The binder, a nanobody, covers a surface of the Nocardioides camelysin metallo-endopeptidase made mostly of strands and loops. A hydrophobic patch flanked by charged side chains lies on the strands, and a neighboring loop offers a methionine and backbone groups available for hydrogen bonding.

Target sequence: MTRPGTHRRPPRRAARSRSGAGVRLATSLALVAGAAAVAGLGTYGSFTSSTSASESLAAGEVKLDLTNQAAQGFNVAATGLVPGDSAQRAVQLTRSAATEAFGSVLLSTTGAGPLVTDAQGLKIAVDQCTVPWTKVNNTMVLSCSGTTTTVLTTRPVVMTGQALAPVTTSLNGTGAAANLRVTLSLPTEAGNNLQGAAATIGFTFDATQRAAQAR

Starting nanobody: QVQLVESGGGLVQAGGSLRLSCAASGLTIIFKLLGWFRQAPGKEREFVAAISKFDDTDYADSVKGRFTISRDNSKNTQYLQMNSLKPEDTAVYYCAAGSHPTDYSEEKMDYWGQGTQVTVSS

Co-folded model of the target and the binder:
Amino acid sequence: MTRPGTHRRPPRRAARSRSGAGVRLATSLALVAGAAAVAGLGTYGSFTSSTSASESLAAGEVKLDLTNQAAQGFNVAATGLVPGDSAQRAVQLTRSAATEAFGSVLLSTTGAGPLVTDAQGLKIAVDQCTVPWTKVNNTMVLSCSGTTTTVLTTRPVVMTGQALAPVTTSLNGTGAAANLRVTLSLPTEAGNNLQGAAATIGFTFDATQRAAQAR
Amino acid sequence: QVQLVESGGGLVQAGGSLRLSCAASGLTIIFKLLGWFRQAPGKEREFVAAISKFDDTDYADSVKGRFTISRDNSKNTQYLQMNSLKPEDTAVYYCAAGSHPTDYSEEKMDYWGQGTQVTVSS
């Protein structure tokens, strides 16, 4: 979901480095059918839901159209996890034909409490497929029938401004799409203080203008 | 013990909508998977929709775009919004809950409701 107003390229990335509203969006997501999750993200990340976003959420896939004018994102509630649990989410990013090629695509994630701050807390990995991810029969497991590329190897879930170079390449390429699989996991080494803990993990994708642009 | 109770079934004309609810009682745990199944007269029970504890969803092809599963953990309740109903959606609808993290096949669901009748007239 994009903001209008691409009158002229800002020479620098937008100042919206922190959308601290993730907690509010997570609360809305918990109470609403999949369509409302996107509407809540629009409230925090300067984007509103649409009919297309509703269909994406109903099918269990998050779809975001990126521009260099506003960050886009979504929230995931992490509740009821035990050590060794993992979950995957398909996220498709797109760049419209009217949007100039990006300089970079950055991912920032937010969360609070021991589930995200503990050394054995939530981890994230990101993979990309040349085609949309599909679920294995009768499971939530995501598989790639094309070529898989690692975007982020397993790391602590919270990050700020993490560059996603393979994603930038895909969004600037022929399909103008990046098909991501986000994996959240709680390590088998996680302590008792983390069992049953909850967190809302906010994801924000920020597409920036190419850095070499003339002033 | 854990009980699942469906509600919201009934008679509706083709093209209409119904919202099914499934409330869980007995224990205050968050199931890893929640789902809906249905059984039409003379047919085997079939998968309709599933939702994970991370709100990831999946749907049978016959209902995609028309049905939406959701959950409210604060009320231990899951929902099935059914839009654009067709006579072939006529069935007893069962809610289910399972402890497997990803597999929502019928044999992996641990708890089942008693079912609620949905009848779609032409």

Residues are numbered sequentially along each chain, not by an antibody scheme. At the start, the binder's CDR2 covers target V76, L81 and A87 and forms salt bridges with target D85 and K135, while CDR3 runs along the target loop from N138 to V141. All structures here are computed, and every outcome is a prediction from a modelled interface, not a measurement. Each design is built on, and compared with, the best so far, called the working design.

## Design 1: position 31

The mutation is F to Y at position 31 in CDR1, where the phenylalanine has no steady contact with the target. Think of it as a predicted upgrade to binding, and it is carried forward. Y31 rests against target G80. The pose shifts, and binder S52 replaces L33 against target M140. The added hydroxyl may suit the ring to the polar backbone around the glycine.

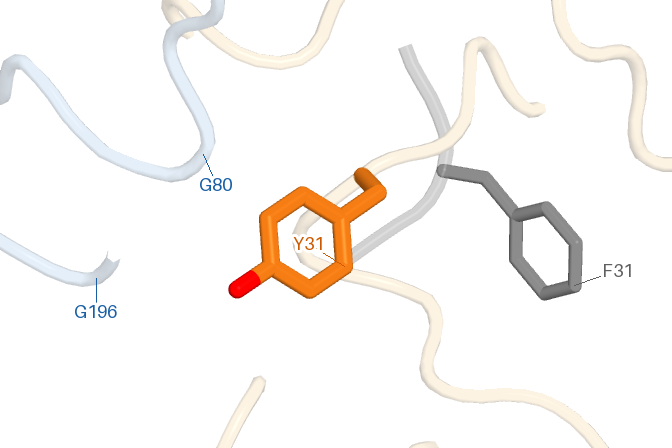
F to Y at position 31, with the old side chain gray, the new one orange, and target G80 and G196 blue. Here and below, any dashes link polar atoms that lie close in one sampled model; some don't hold up in repeat predictions, and the text doesn't count them.

## Design 2: positions 52 and 104

This design combines S to Y at position 52 with Y to I at position 104. Both old residues touch target M140, and Y104 also lies against target N138 and T139. The predicted outcome for engagement of the target is a loss, so the working design stands. Y52 reaches target T139 and M140, while I104 keeps only N138. CDR2 loses polar bonds to target K135 and R89, which may explain the drop, though neither mutation is isolated.

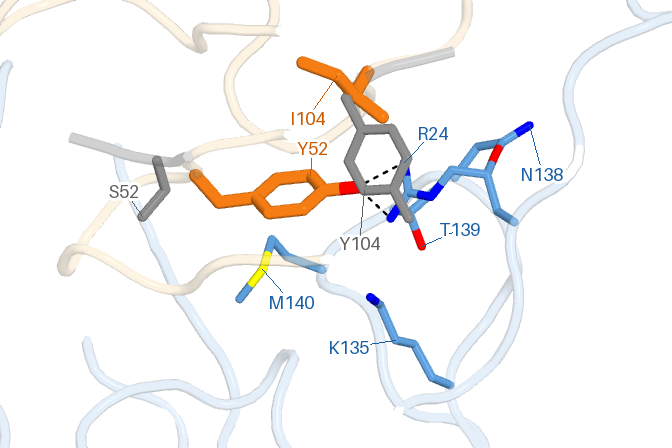
Y to I at position 104 and S to Y at position 52 beside target K135, N138, T139 and M140, with the old binder laid onto the new pose.

## Design 3: positions 54, 58, 102 and 103

CDR2 receives F to L at position 54 and D to T at position 58; CDR3 receives T to N at position 102 and D to Y at position 103. F54 covers target A78, L81 and A87, and D58 touches target K135 and M140. T102 lies along target M140 and V141, and D103 against target T139.

Carrying these mutations, the modelled complex appears more stable than the working design, and all four are kept. L54 spreads over target V76, A87, Q88, R89 and L184, and N102 adds a hydrogen bond to the backbone of target S86. T58 and Y103 keep their predecessors' partners. The flexible leucine and the new amide bond are plausible contributors, but this design cannot apportion the gain.

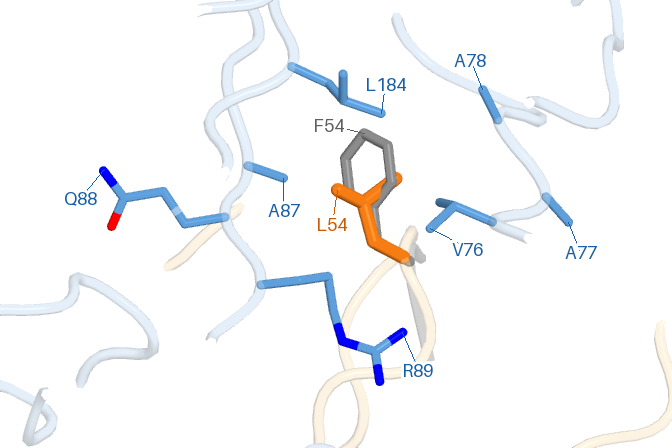
F to L at position 54 among target V76, A78, A87, Q88, R89 and L184, with the old binder laid onto the new pose.

## Design 4: position 101

P to S at position 101 replaces a CDR3 proline that rests on target D85. Think of it as a predicted downgrade to binding. S101 hydrogen-bonds to D85, but the pose moves and binder T57 loses its bond to target A58. Proline's rigidity may be worth more here than an added polar contact.

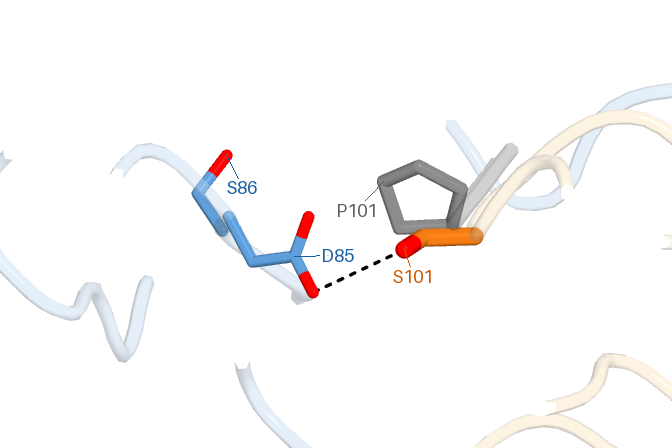
P to S at position 101 beside target D85 and S86.

## Design 5: position 104

Y to R at position 104 replaces a tyrosine that pairs backbone to backbone with target N138 and lies across N138, T139 and M140. The computed outcome for engagement is a large loss. No reliable pose emerges, so the arginine's contacts are unknown. A flexible, charged chain is probably a poor substitute for a ring on this uncharged stretch.

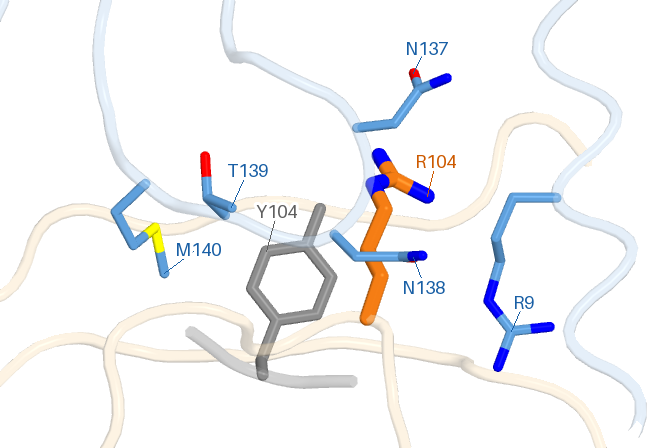
Y to R at position 104 near target N138, T139 and M140, with the variant laid onto the earlier pose.

## Design 6: positions 27 and 55

The mutations are L to I at position 27, which has no steady target contact, and D to L at position 55, which only grazes target R89. With both, the modelled complex appears more stable than the working design, and they are carried forward. Neither new residue gains a contact. The pose shifts, bringing binder L33 onto target M140, K53 onto target G80 and L54 onto target A78, while L54 stops packing against target R89 and L184. The contacts do not clearly explain the gain.

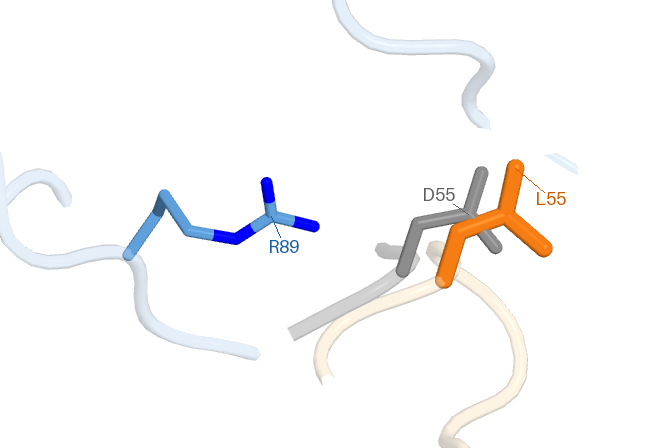
D to L at position 55 beside target R89.

## Design 7: position 58

T to D at position 58 restores the starting residue where threonine touches target M140. Think of it as about neutral for predicted binding; the working design keeps T58. D58 touches both K135 and M140 on the target, while binder L33 leaves M140. Either short side chain seems to fit.

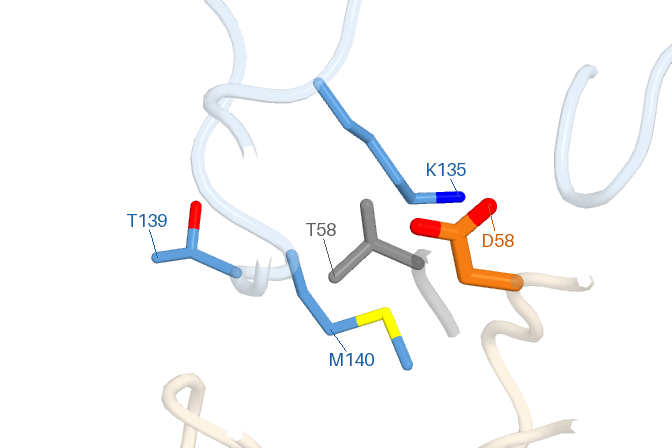
T to D at position 58 beside target K135, T139 and M140.

## Design 8: positions 30, 32, 53 and 102

This design makes I to S at position 30, K to Y at position 32, K to R at position 53 and N to Y at position 102. I30 grazes target T79 and G80, K32 has no steady partner, and K53 bonds to target G80 and D85. N102 links target S86 with M140 and V141.

The predicted outcome for engagement is a large loss. The first three positions keep their contact patterns, while Y102 adds contacts with target S86 and A87. Binder P101 leaves target D85, and binder D56 loses its salt bridge to target R89. The bulky ring may displace CDR3, though the mutations are not separated here.

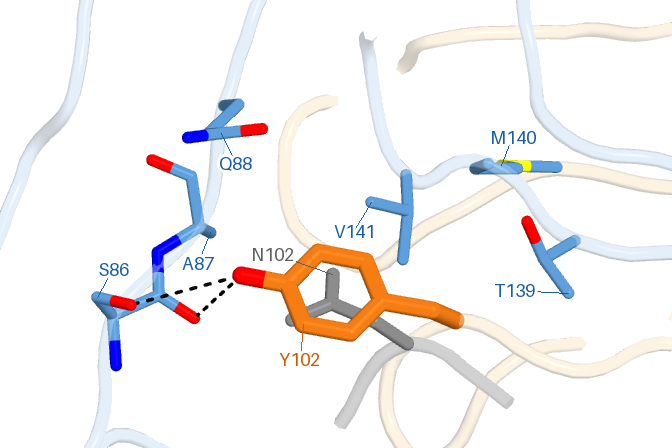
N to Y at position 102 among target S86, A87, M140 and V141.

## Design 9: positions 30 and 102

I to L at position 30, at the fringe of target T79 and G80, joins N to K at position 102, where asparagine bonds to the backbone of target S86. Carrying these, the modelled complex appears far less stable than the working design. L30 settles onto T79 and G80. K102 still bonds to S86, but not to its backbone, and binder P101 leaves target D85. Lysine may be too long, although a cost from L30 cannot be excluded.

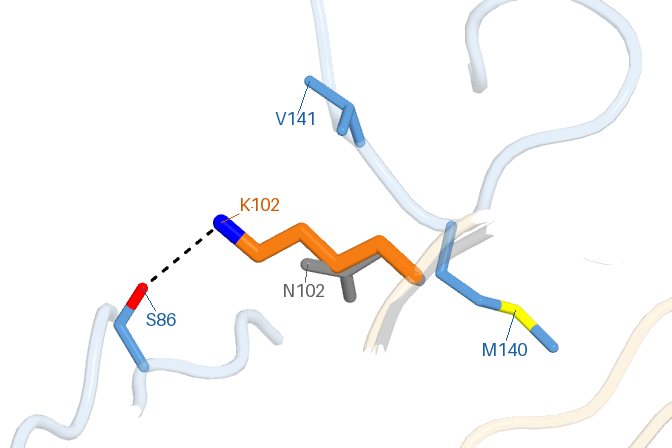
N to K at position 102 beside target S86, M140 and V141, with the old binder laid onto the new pose.

## Design 10: positions 55 and 102

The mutations are L to I at position 55, which brushes target R89, and N to R at position 102, which spans target S86 and M140. Think of the pair as a large predicted downgrade. I55 remains peripheral, while R102 keeps M140 and V141 but loses S86. Binder P101 and S105 come off target D85 and N138 respectively, suggesting that CDR3 accommodates arginine poorly, though it is not tested alone.

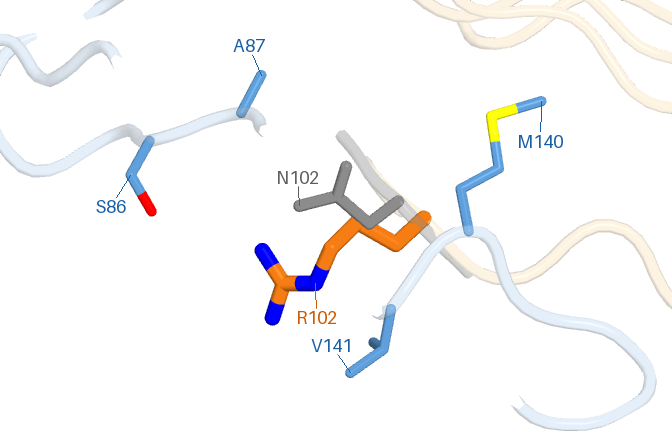
N to R at position 102 beside target S86, A87, M140 and V141.

## Design 11: position 104

Y to D at position 104 replaces the ring lying on target N138 and T139. The expected outcome for engagement is a large loss. D104 still touches N138 but loses the backbone hydrogen bond to it, along with the T139 contact. The ring probably helps hold the two backbones in register.

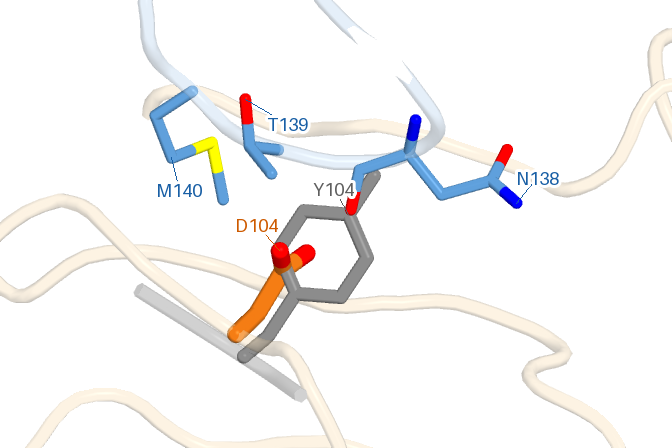
Y to D at position 104 beside target N138, T139 and M140.

## Design 12: positions 102 and 103

N to S at position 102 comes with Y to A at position 103. N102 contacts target S86, M140 and V141, and Y103 rests on target T139. With these smaller residues, the modelled complex appears far less stable than the working design. S102 keeps only M140, A103 merely skims N138 and T139, and binder P101 leaves target D85. Together they probably leave the surface underfilled.

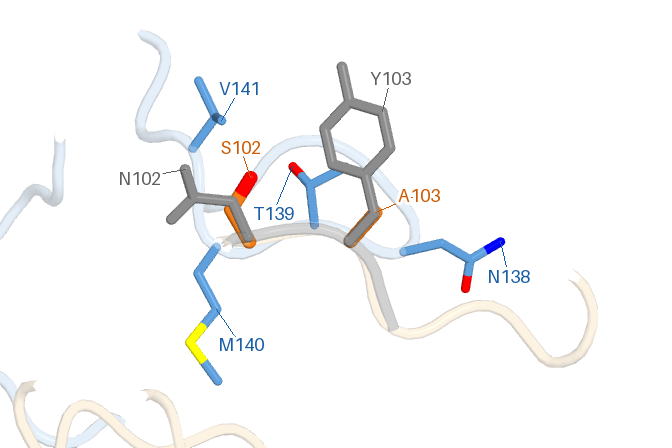
N to S at position 102 and Y to A at position 103 along target N138 to V141, with the old binder laid onto the new pose.

## Design 13: position 102

N to T at position 102 returns the starting residue to the site between target S86, M140 and V141. Think of it as a predicted downgrade to binding. T102 retains only its backbone pairing with M140. This reversal shows that N102 matters in the working design, probably because its amide reaches the S86 backbone where threonine falls short.

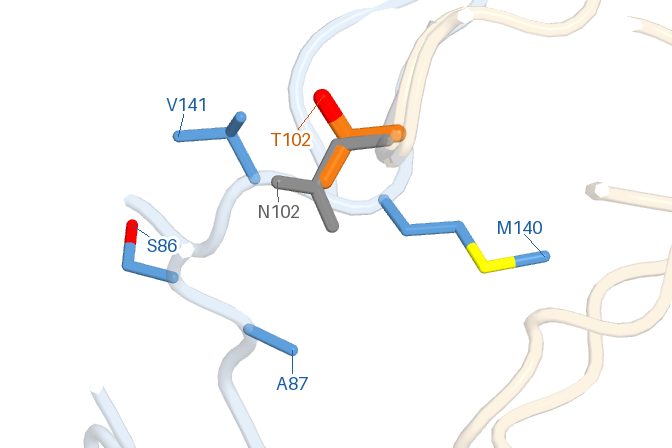
N to T at position 102 beside target S86, A87, M140 and V141.

## Design 14: positions 51 and 58

The mutations are I to F at position 51, which grazes target M140, and T to S at position 58, which sits against it. The predicted outcome for engagement is a loss. F51 stays marginal, and S58 touches target K135 and M140. Binder L33 and N102 no longer pack against M140, and binder Y31 leaves target V82. Looser packing may be responsible, and either mutation could cause it.

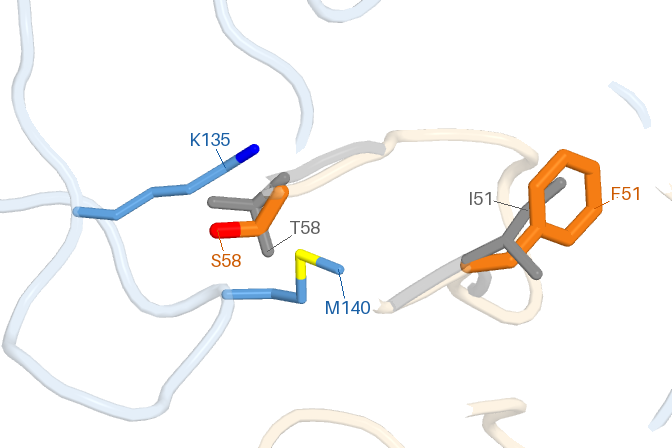
T to S at position 58 and I to F at position 51 near target K135 and M140, with the old binder laid onto the new pose.

## Design 15: position 102

N to Y at position 102 now comes alone, replacing the asparagine that links target S86 and M140. Carrying it, the modelled complex appears far less stable than the working design. Y102 keeps both backbone bonds and adds another hydrogen bond to S86, but binder P101 leaves target D85 and T58 leaves target M140. Reaching S86 is therefore not enough; the side chain probably must also be compact enough to leave its neighbors seated.

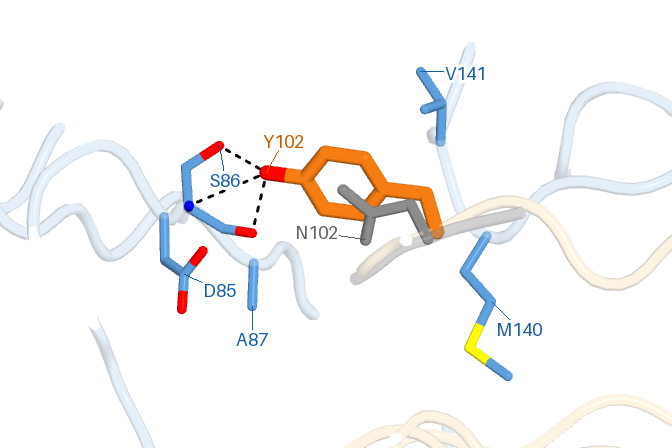
N to Y at position 102 among target D85, S86, M140 and V141, with the old binder laid onto the new pose.

## Design 16: positions 102 and 104

N to V at position 102 and Y to H at position 104 change the residues paired with the backbone of target M140 and N138. Think of them as a large predicted downgrade. The binder cannot be placed with confidence, so contacts offer no explanation. Valine lacks the amide and histidine has a smaller, more polar ring; either could weaken the hold of CDR3.

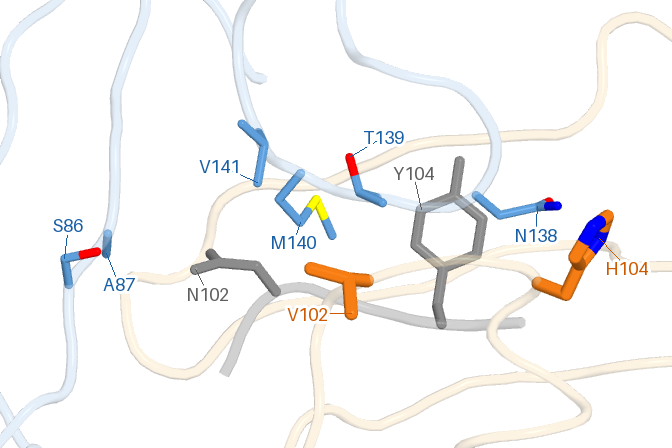
N to V at position 102 and Y to H at position 104 near target S86 and N138 to V141, with the variant laid onto the earlier pose.

## Design 17: positions 30, 31, 52 and 105

This design makes I to Y at position 30, Y to V at position 31, S to A at position 52 and S to W at position 105. I30 skims target T79 and G80, Y31 covers target G80, V82 and G196, S52 brushes target M140, and S105 touches target N138. The computed outcome for engagement is a large loss, with no dependable pose. Removing the ring at 31 or adding bulk at 30 or 105 could be responsible, but the cause is unresolved.

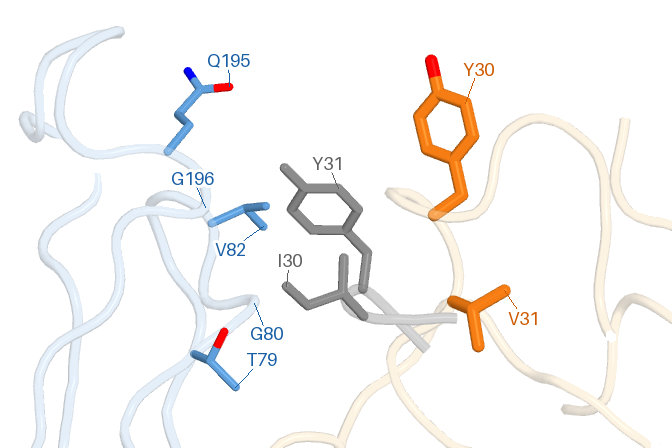
Y to V at position 31 and I to Y at position 30 near target T79, G80, V82 and G196, with the variant laid onto the earlier pose.

## The resulting design

Design 6 is the best overall, with a confidently modelled interface and far better predicted binding than the start. It carries the mutations of designs 1, 3 and 6, giving I27, Y31, L54, L55, T58, N102 and Y103.

Final sequence: QVQLVESGGGLVQAGGSLRLSCAASGITIIYKLLGWFRQAPGKEREFVAAISKLLDTTYADSVKGRFTISRDNSKNTQYLQMNSLKPEDTAVYYCAAGSHPNYYSEEKMDYWGQGTQVTVSS

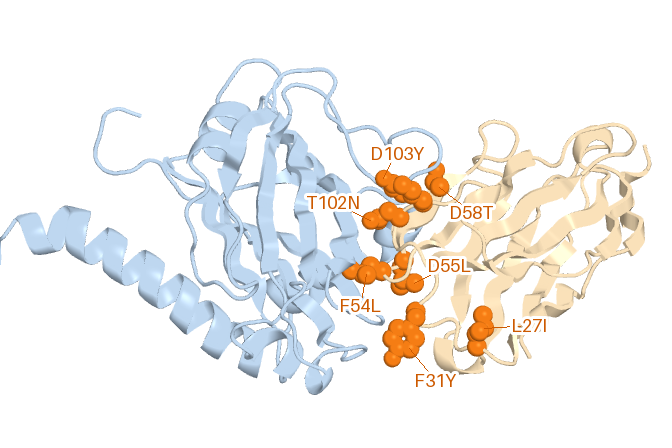
The final complex, with the target pale blue, the binder pale orange and side chains that differ from the start as orange spheres.

## What this target wants

The predictions favor a CDR3 that pairs its backbone with target N138 and M140. Binder position 102 does best with asparagine, a compact amide that also reaches the backbone of target S86. Position 104 favors tyrosine over target N138 and T139, and position 101 favors proline against target D85.

In CDR1, the predictions prefer tyrosine at 31, against target G80, V82 and G196. In the favored CDR2, hydrophobic L54 covers target V76, A78, L81 and A87, K53 pairs with target D85, D56 pairs with target R89 and K135, and T57 bonds to target A58 and K135, though none of these four is tested alone. Position 58 accepts threonine or aspartate.

The predictions argue against tyrosine or threonine at 102, and less directly against lysine, arginine, serine or valine there. They also disfavor a charge of either sign at 104, and extra contacts that come at the price of unseating neighboring residues.